A leucine projects from a helix in the site considered here, a greasy side chain among charged neighbours. The target is a type II toxin-antitoxin system RelE/ParE family toxin from Methylosinus, and the binder is a 70-residue minibinder that meets it with two helices. Every structure and change in binding below is computed, not measured.

Target sequence: MRKLVYRLAANRDLKDIADFIGETSGDLDAGLAVADRFRAQCAKLAASPILLGRPREELSPGLRGYLFRDYIIFFRCTDERLEIVNILHSRRDLAATLDSSDGSP

Starting binder: MEREERIRAYERIVRRFEEFFERVDRLSRSMPPGSPPREELDELMNVIYPRAMRARAAFKRELRRLKAAQ

Co-folded model of the target and the binder:
Amino acid sequence: MRKLVYRLAANRDLKDIADFIGETSGDLDAGLAVADRFRAQCAKLAASPILLGRPREELSPGLRGYLFRDYIIFFRCTDERLEIVNILHSRRDLAATLDSSDGSP
Amino acid sequence: MEREERIRAYERIVRRFEEFFERVDRLSRSMPPGSPPREELDELMNVIYPRAMRARAAFKRELRRLKAAQ
């Protein structure tokens, strides 16, 4: 089983999702619950013996995307780790957003 | 009077949480991806980040309650 790790950008994405749902529903706990559902799905990706998601090499080398609840969970994996890179709405400009989370000089 | 002062105090606390999130994000982005310090920070924040979100939500709920009482 792979160790699940989130980049800080992915944690921020989860906060943004929780805030969006909480504000639009008027229920802060609903927003937190949705973020927890994303975390549960990420745990399933890391625990899966099958490498899930689709390759997204056109966005970044080695990147995979898994569609969940109108968002794409972007991740990379090795035999030992599954690293969540971002969790972005499927209709966003993904190339521009992923570059901002890369931390390159 | 006391209610308004408490509202302002809780608003400050929520802003402190937002500042915390922004500073940690900036710190992580200032380090090369995959570098040991960045990996340690990311792993620590896997635990802390969701707890900070819940704590901030508690203050936001209290703010909503106080403002609705006006």
């Amino acid at each position: 089983m792979r160790k699940l790790v989130y980049r800080l950008a992915a944690n921020r994405d989860l906060k943004d999702i929780a805030d969006f749902i909480g504000e639009t529903s008027g229920d802060l706990d609903a927003g937190l619950a949705v973020a927890d559902r994303f975390r549960a799905q990420c745990a399933k990706l890391a625990a899966s013996p099958i490498l899930l998601g689709r390759p997204r090499e056109e966005l970044s080398p080695g990147l995979r995307g898994y569609l969940f609840r109108d968002y794409i969970i972007f991740f990379r994996c090795t035999d030992e780790r599954l690293e969540i890179v971002n969790i972005l709405h499927s209709r966003r400009d993904l190339a521009a957003t992923l570059d901002s989370s890369d931390g390159s000089p | 009077m006391e209610r308004e002062e408490r509202i302002r105090a809780y608003e400050r606390i929520v802003r402190r949480f937002e500042e915390f999130f922004e500073r940690v994000d900036r710190l992580s982005r200032s380090m090369p991806p995959g570098s040991p310090p960045r990996e340690e920070l990311d792993e620590l924040m896997n635990v802390i980040y969701p707890r900070a979100m819940r704590a901030r939500a508690a203050f936001k709920r209290e703010l909503r309650r106080l403002k609705a009482a006006q």

That leucine is the target's Leu8, and both binder helices lie against it. Each design makes replacements in the current lead, initially the starting binder, and they are carried forward only if it becomes the new lead.

With Glu18→Arg in the first helix and Glu43→Asp in the second, the predicted strength of binding shrinks. Arg18 forfeits a salt bridge to the target's Lys15. The shorter Asp43 still pairs with target Lys3 but no longer reaches Arg81 or Val5. Either loss could be responsible.

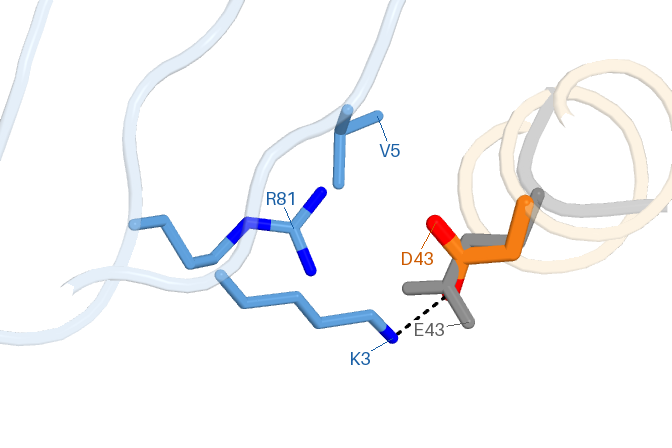
Glu43→Asp beside target Lys3, Val5 and Arg81, with the old side chain gray, the new one orange and target residues blue. In every panel, a dashed line is a polar contact in that particular model; the description keeps to bonds found in a majority of the models.

For Pro33→Glu and Glu43→Arg, predicted affinity stays about level, and the lead is unchanged. Arg43 gives up its salt bridges and puts a positive charge near the target's Arg81. In the connecting loop, Pro33 had no steady partner, whereas Glu33 pairs with target Arg7, so a gain may be offsetting a loss.

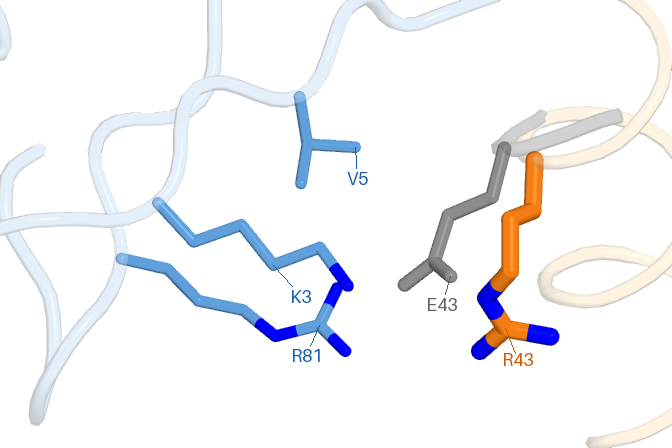
Glu43→Arg with target Lys3, Val5 and Arg81.

In a word, the prediction for Arg38→Ser and Asn46→Val, both in the second helix, is worse, and by a wide margin. Position 38 makes no steady contact before or after. Val46 still rests on the target's Tyr6 but cannot hydrogen-bond to its backbone as asparagine did, which is the likelier cost.

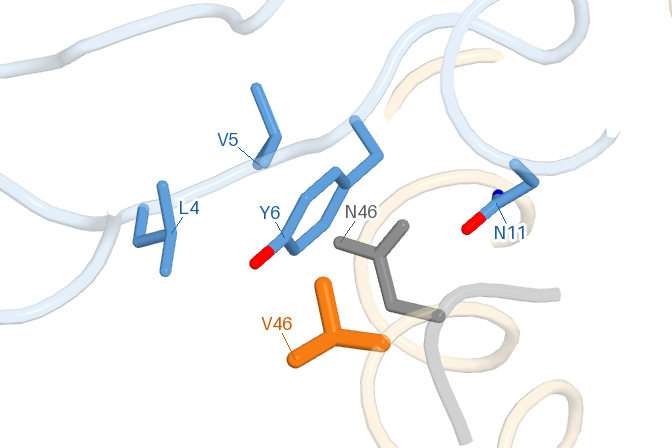
Asn46→Val with target Leu4, Val5, Tyr6 and Asn11.

For Asp42→Glu and Arg56→Trp, also in the second helix, the binding outlook is likely positive, and both enter the current lead. Glu42 keeps the same neighbours, target Arg7, Leu8 and Glu83. Arg56 paired with the target's Asp19 but sat close to its positive Lys15; tryptophan lays a broad, uncharged ring against both and reaches Leu28. That looks the more useful change, though it is not tested alone. The binder's Pro33 also settles against target Ser101 and Asp102.

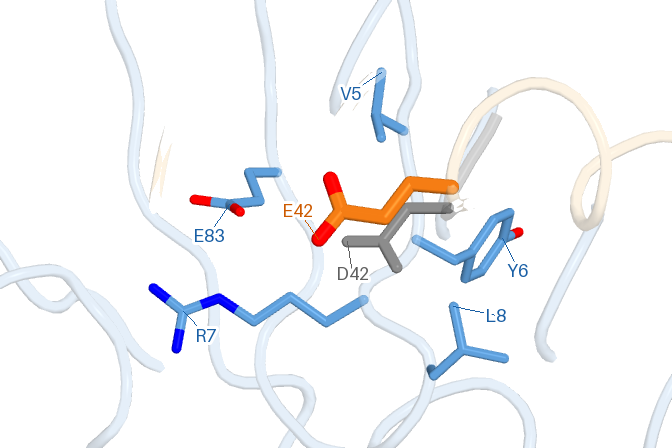
Asp42→Glu with target Val5, Tyr6, Arg7, Leu8 and Glu83.

The expected effect on affinity of Phe21→Gln and Asp25→Met, in the first helix, is detrimental. Phe21 lay against the target's Lys15, while Gln21 shifts to Arg12. Met25 touches target Leu8, Ala9 and Arg12 but cannot form aspartate's salt bridge to the arginine. The added packing apparently does not cover these losses.

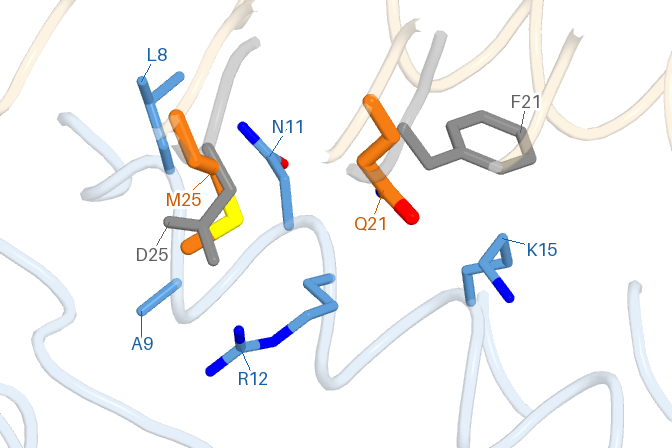
Asp25→Met and Phe21→Gln with target Leu8, Ala9, Asn11, Arg12 and Lys15.

Once Phe21→Gln and Glu43→Trp are made, the binder is predicted to grip far more loosely than the current lead. Gln21 stays on the target's Lys15 this time, though without an aromatic face. Trp43 lies against target Lys3 and Val5 at the expense of salt bridges to Lys3 and Arg81, and its bulk may suit this charged patch poorly.

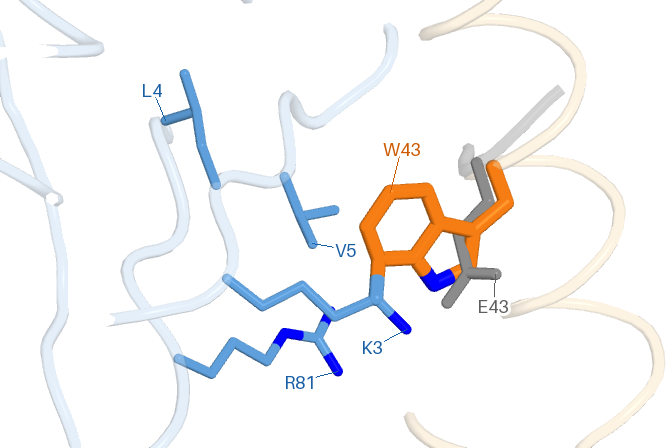
Glu43→Trp with target Lys3, Leu4, Val5 and Arg81.

With Arg29→Phe, late in the first helix, and Met45→Val in the second, predicted binding strength drops sharply. Arg29 only grazed the target's Ala9, and Phe29 finds no steady partner. Val45 still meets target Leu8, so the contacts hardly explain so large a drop, although valine is shorter than methionine and less suited to a helix.

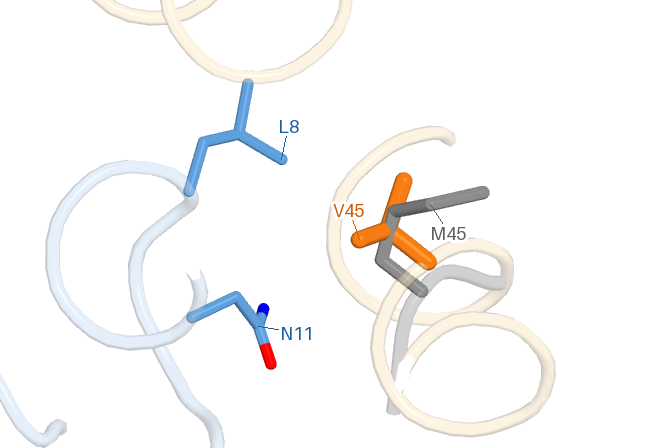
Met45→Val with target Leu8 and Asn11.

For Met45→Gln and Met53→Trp in the second helix, modelled affinity falls relative to the current lead. Gln45 stays on the target's Leu8 and adds hydrogen bonds to Asn11 and the Tyr6 backbone. Met53 touched target Leu14, Lys15 and Leu32, but Trp53 keeps only the lysine. A rigid ring may be unable to reach the leucines as a flexible chain does.

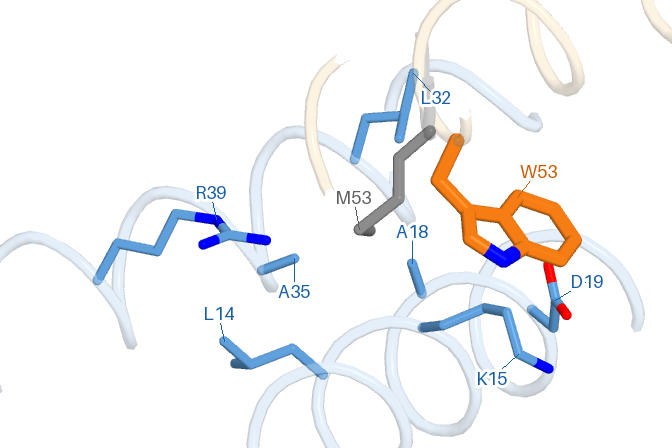
Met53→Trp with target Leu14, Lys15, Ala18, Asp19, Leu32, Ala35 and Arg39.

Taken together, Glu43→Met and Arg61→Tyr come out worse for predicted binding. Each trades charge pairing for packing. Met43 rests on the target's Val5 instead of pairing with Lys3 and Arg81, and Tyr61, far along the second helix, leaves target Asp29 for Leu28. Their separate costs are unknown.

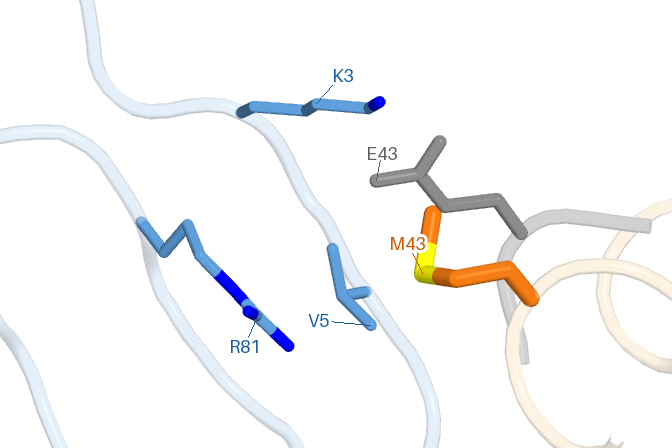
Glu43→Met with target Lys3, Val5 and Arg81.

For Asp25→Leu and Arg38→Glu, the predicted binding outlook is strongly negative. Leu25 touches the target's Leu8 and Arg12 but, like methionine earlier, lacks the salt bridge. Glu38 exchanges a hydrogen bond to target Ser101 for pairing with Arg81, while the binder's Pro33 comes away from the Ser101 loop. Both regions may contribute.

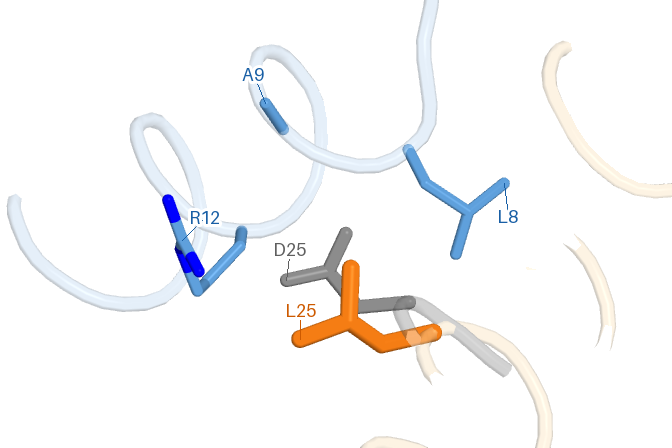
Asp25→Leu with target Leu8, Ala9 and Arg12.

The computed effect of Met53→Trp and Lys60→His on affinity is severely detrimental. The model cannot place this binder with confidence, so its new contacts are unknown. The replacements remove a methionine that met the target's Leu14, Lys15 and Leu32, and a second-helix lysine that paired with its Asp19 and Glu23. Histidine, shorter and mostly uncharged, is probably a poor substitute.

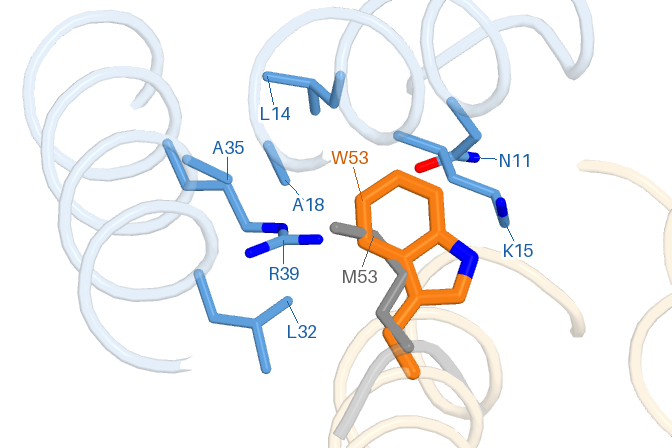
Met53→Trp with target Asn11, Leu14, Lys15, Ala18, Leu32, Ala35 and Arg39.

With Met53→Val and Trp56→Tyr, the binder is expected to hold the target more loosely. Both smaller side chains keep only the target's Lys15: position 53 loses Leu14 and Leu32, and position 56 loses Asp19 and Leu28. Reach seems to matter here, as well as hydrophobic character.

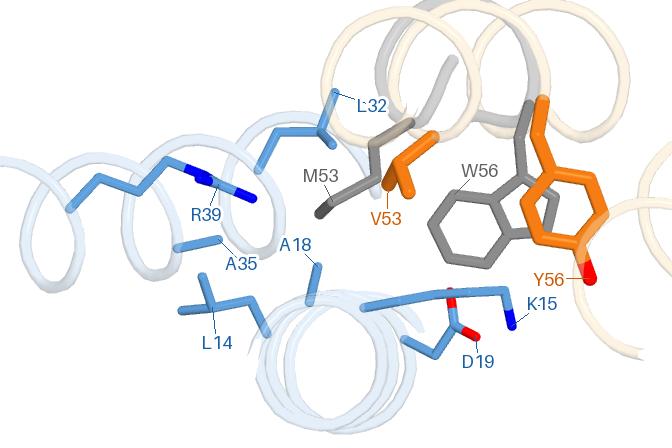
Met53→Val and Trp56→Tyr with target Leu14, Lys15, Ala18, Asp19, Leu32, Ala35 and Arg39.

For Pro33→Ala and Arg38→Val, the computed strength of binding shrinks. Pro33 lay along the target's Ser101, Asp102 and Gly103, and Arg38 hydrogen-bonded to Ser101. Neither new residue makes a steady contact, which suggests that holding this target loop is worth something.

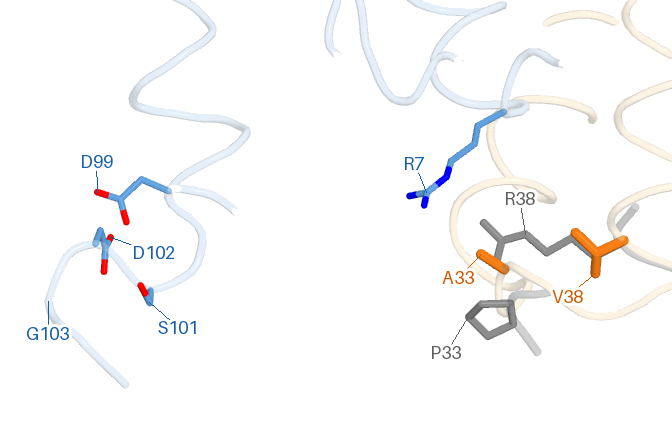
Pro33→Ala and Arg38→Val with target Arg7, Asp99, Ser101, Asp102 and Gly103.

With Ser28→Asp in the first helix and Pro33→Asp, predicted affinity falls below that of the current lead. Asp28 still touches the target's Leu8, but now sets a charge against a hydrocarbon side chain. Asp33 leaves the Ser101 loop to pair with target Arg7. A new salt bridge does not guarantee a net gain.

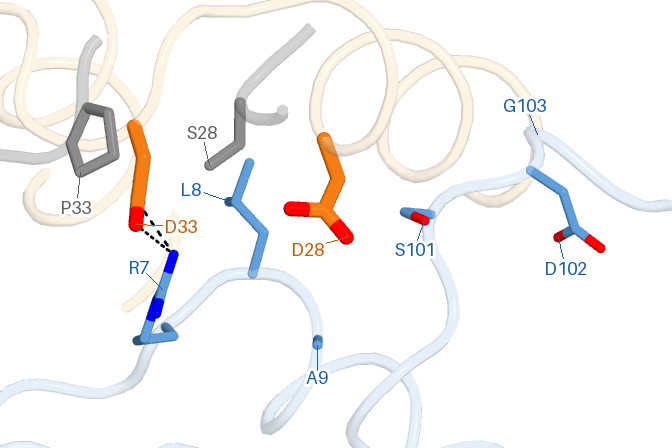
Pro33→Asp and Ser28→Asp with target Arg7, Leu8, Ala9, Ser101, Asp102 and Gly103.

The one-word prediction for Glu18→Asp and Arg64→Met is neutral, so the lead stays. Asp18 preserves the salt bridge to the target's Lys15 and avoids the like charge of Asp19. Near the end of the second helix, Met64 touches target Gly26, where arginine paired with Glu23 and lay on Leu28. Either both changes are tolerated or they cancel.

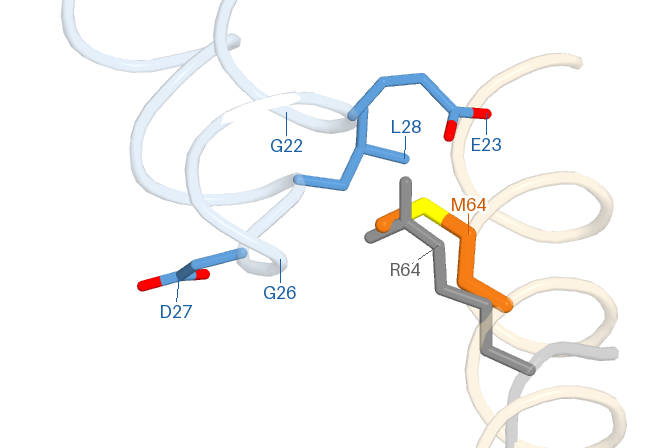
Arg64→Met with target Gly22, Glu23, Gly26, Asp27 and Leu28.

For Phe21→Met and Asn46→Leu, the modelled binding outlook is very poor. Met21 leaves the target's Lys15 and just brushes Leu8. Leu46 touches target Leu4 and Tyr6 but cannot make asparagine's hydrogen bonds to their backbone. Together with the valine result, this suggests that the strand needs a polar partner.

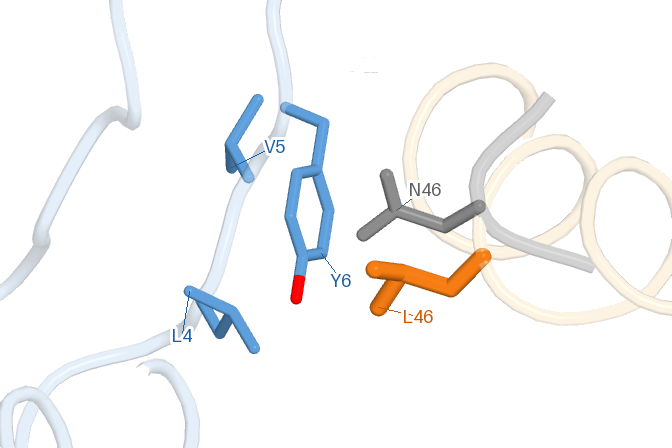
Asn46→Leu with target Leu4, Val5 and Tyr6.

The predicted effect of Glu39→Asp, early in the second helix, and Trp56→Phe is a large loss of affinity. Glu39 scarcely met the target's Arg81, and Asp39 gains a salt bridge to Lys3. Phe56, however, only skims target Lys15 and loses Asp19 and Leu28. As with tyrosine, a single ring seems too small for this surface.

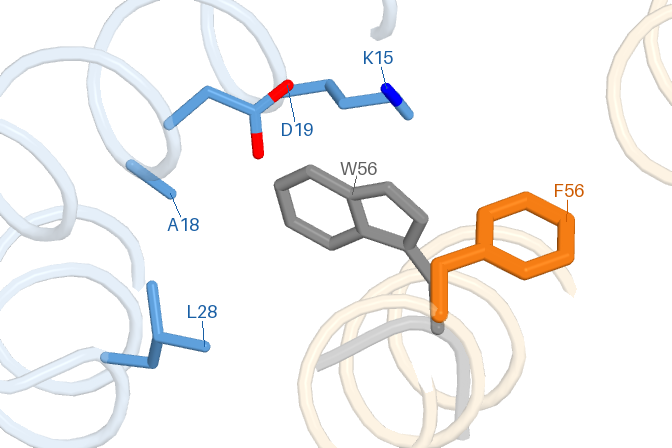
Trp56→Phe with target Lys15, Ala18, Asp19 and Leu28.

Once Asp25→Glu and Arg61→Asn are made, the binder is predicted to grip more tightly, and this design becomes the current lead. Glu25 keeps the salt bridge to the target's Arg12, and its longer chain also reaches Leu8. Asn61 gives up pairing with target Asp29, but hydrogen-bonds to Asp27 and the Leu28 backbone while resting on that leucine. Both add packing without abandoning polar bonds, and either could account for the gain.

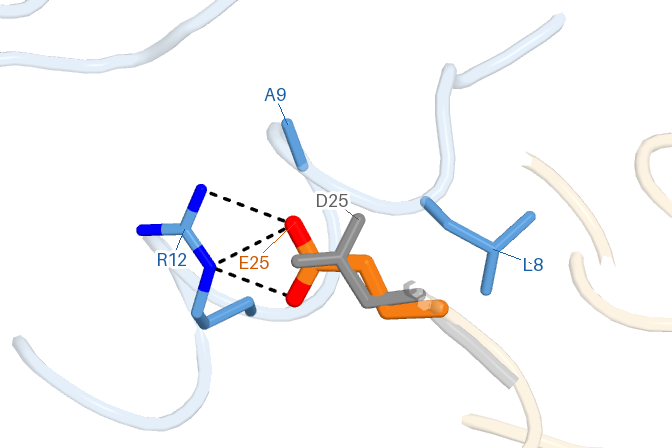
Asp25→Glu with target Leu8, Ala9 and Arg12.

This design, carrying Asp25→Glu, Asp42→Glu, Arg56→Trp and Arg61→Asn, is the best overall. It is predicted to bind far better than the starting binder, and its interface is modelled with confidence.

Final binder: MEREERIRAYERIVRRFEEFFERVERLSRSMPPGSPPREELEELMNVIYPRAMRAWAAFKNELRRLKAAQ

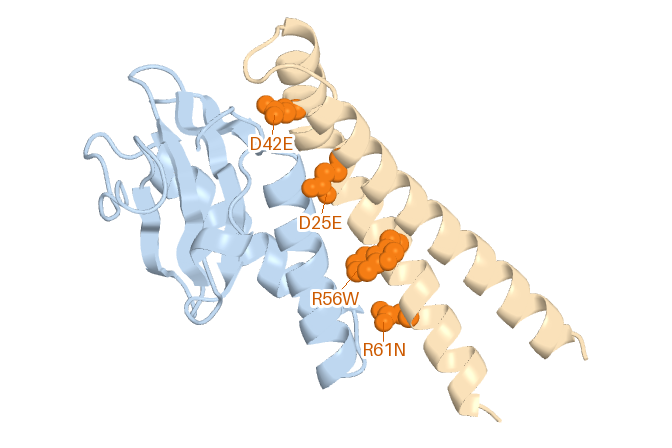
The whole final complex, with the target pale blue, the binder pale orange and the side chains that differ from the start as orange spheres.

Because replacements come in pairs, advice on any single position is an inference. The predictions favor surrounding the target's Leu8 with the binder's Val24, Ser28, Met45 and Tyr49, and keeping Phe21 on its Lys15. They favor a flexible methionine at 53, reaching target Leu32, and a broad tryptophan at 56, spanning Lys15, Asp19 and Leu28.

Among polar contacts, they favor asparagines at 46 and 61 for the target's backbone, glutamate at 25 for its Arg12, an acid at 18 for its Lys15, and lysine at 60 for its Asp19 and Glu23. Pro33 and Arg38 appear worth keeping beside the Ser101 loop. Glutamate is a sensible default at 43, although one design tolerates arginine there. The changes to avoid, on these predictions, are hydrophobic residues at 25, 43 or 46, a smaller ring at 56, and either a bulky or a short side chain at 53.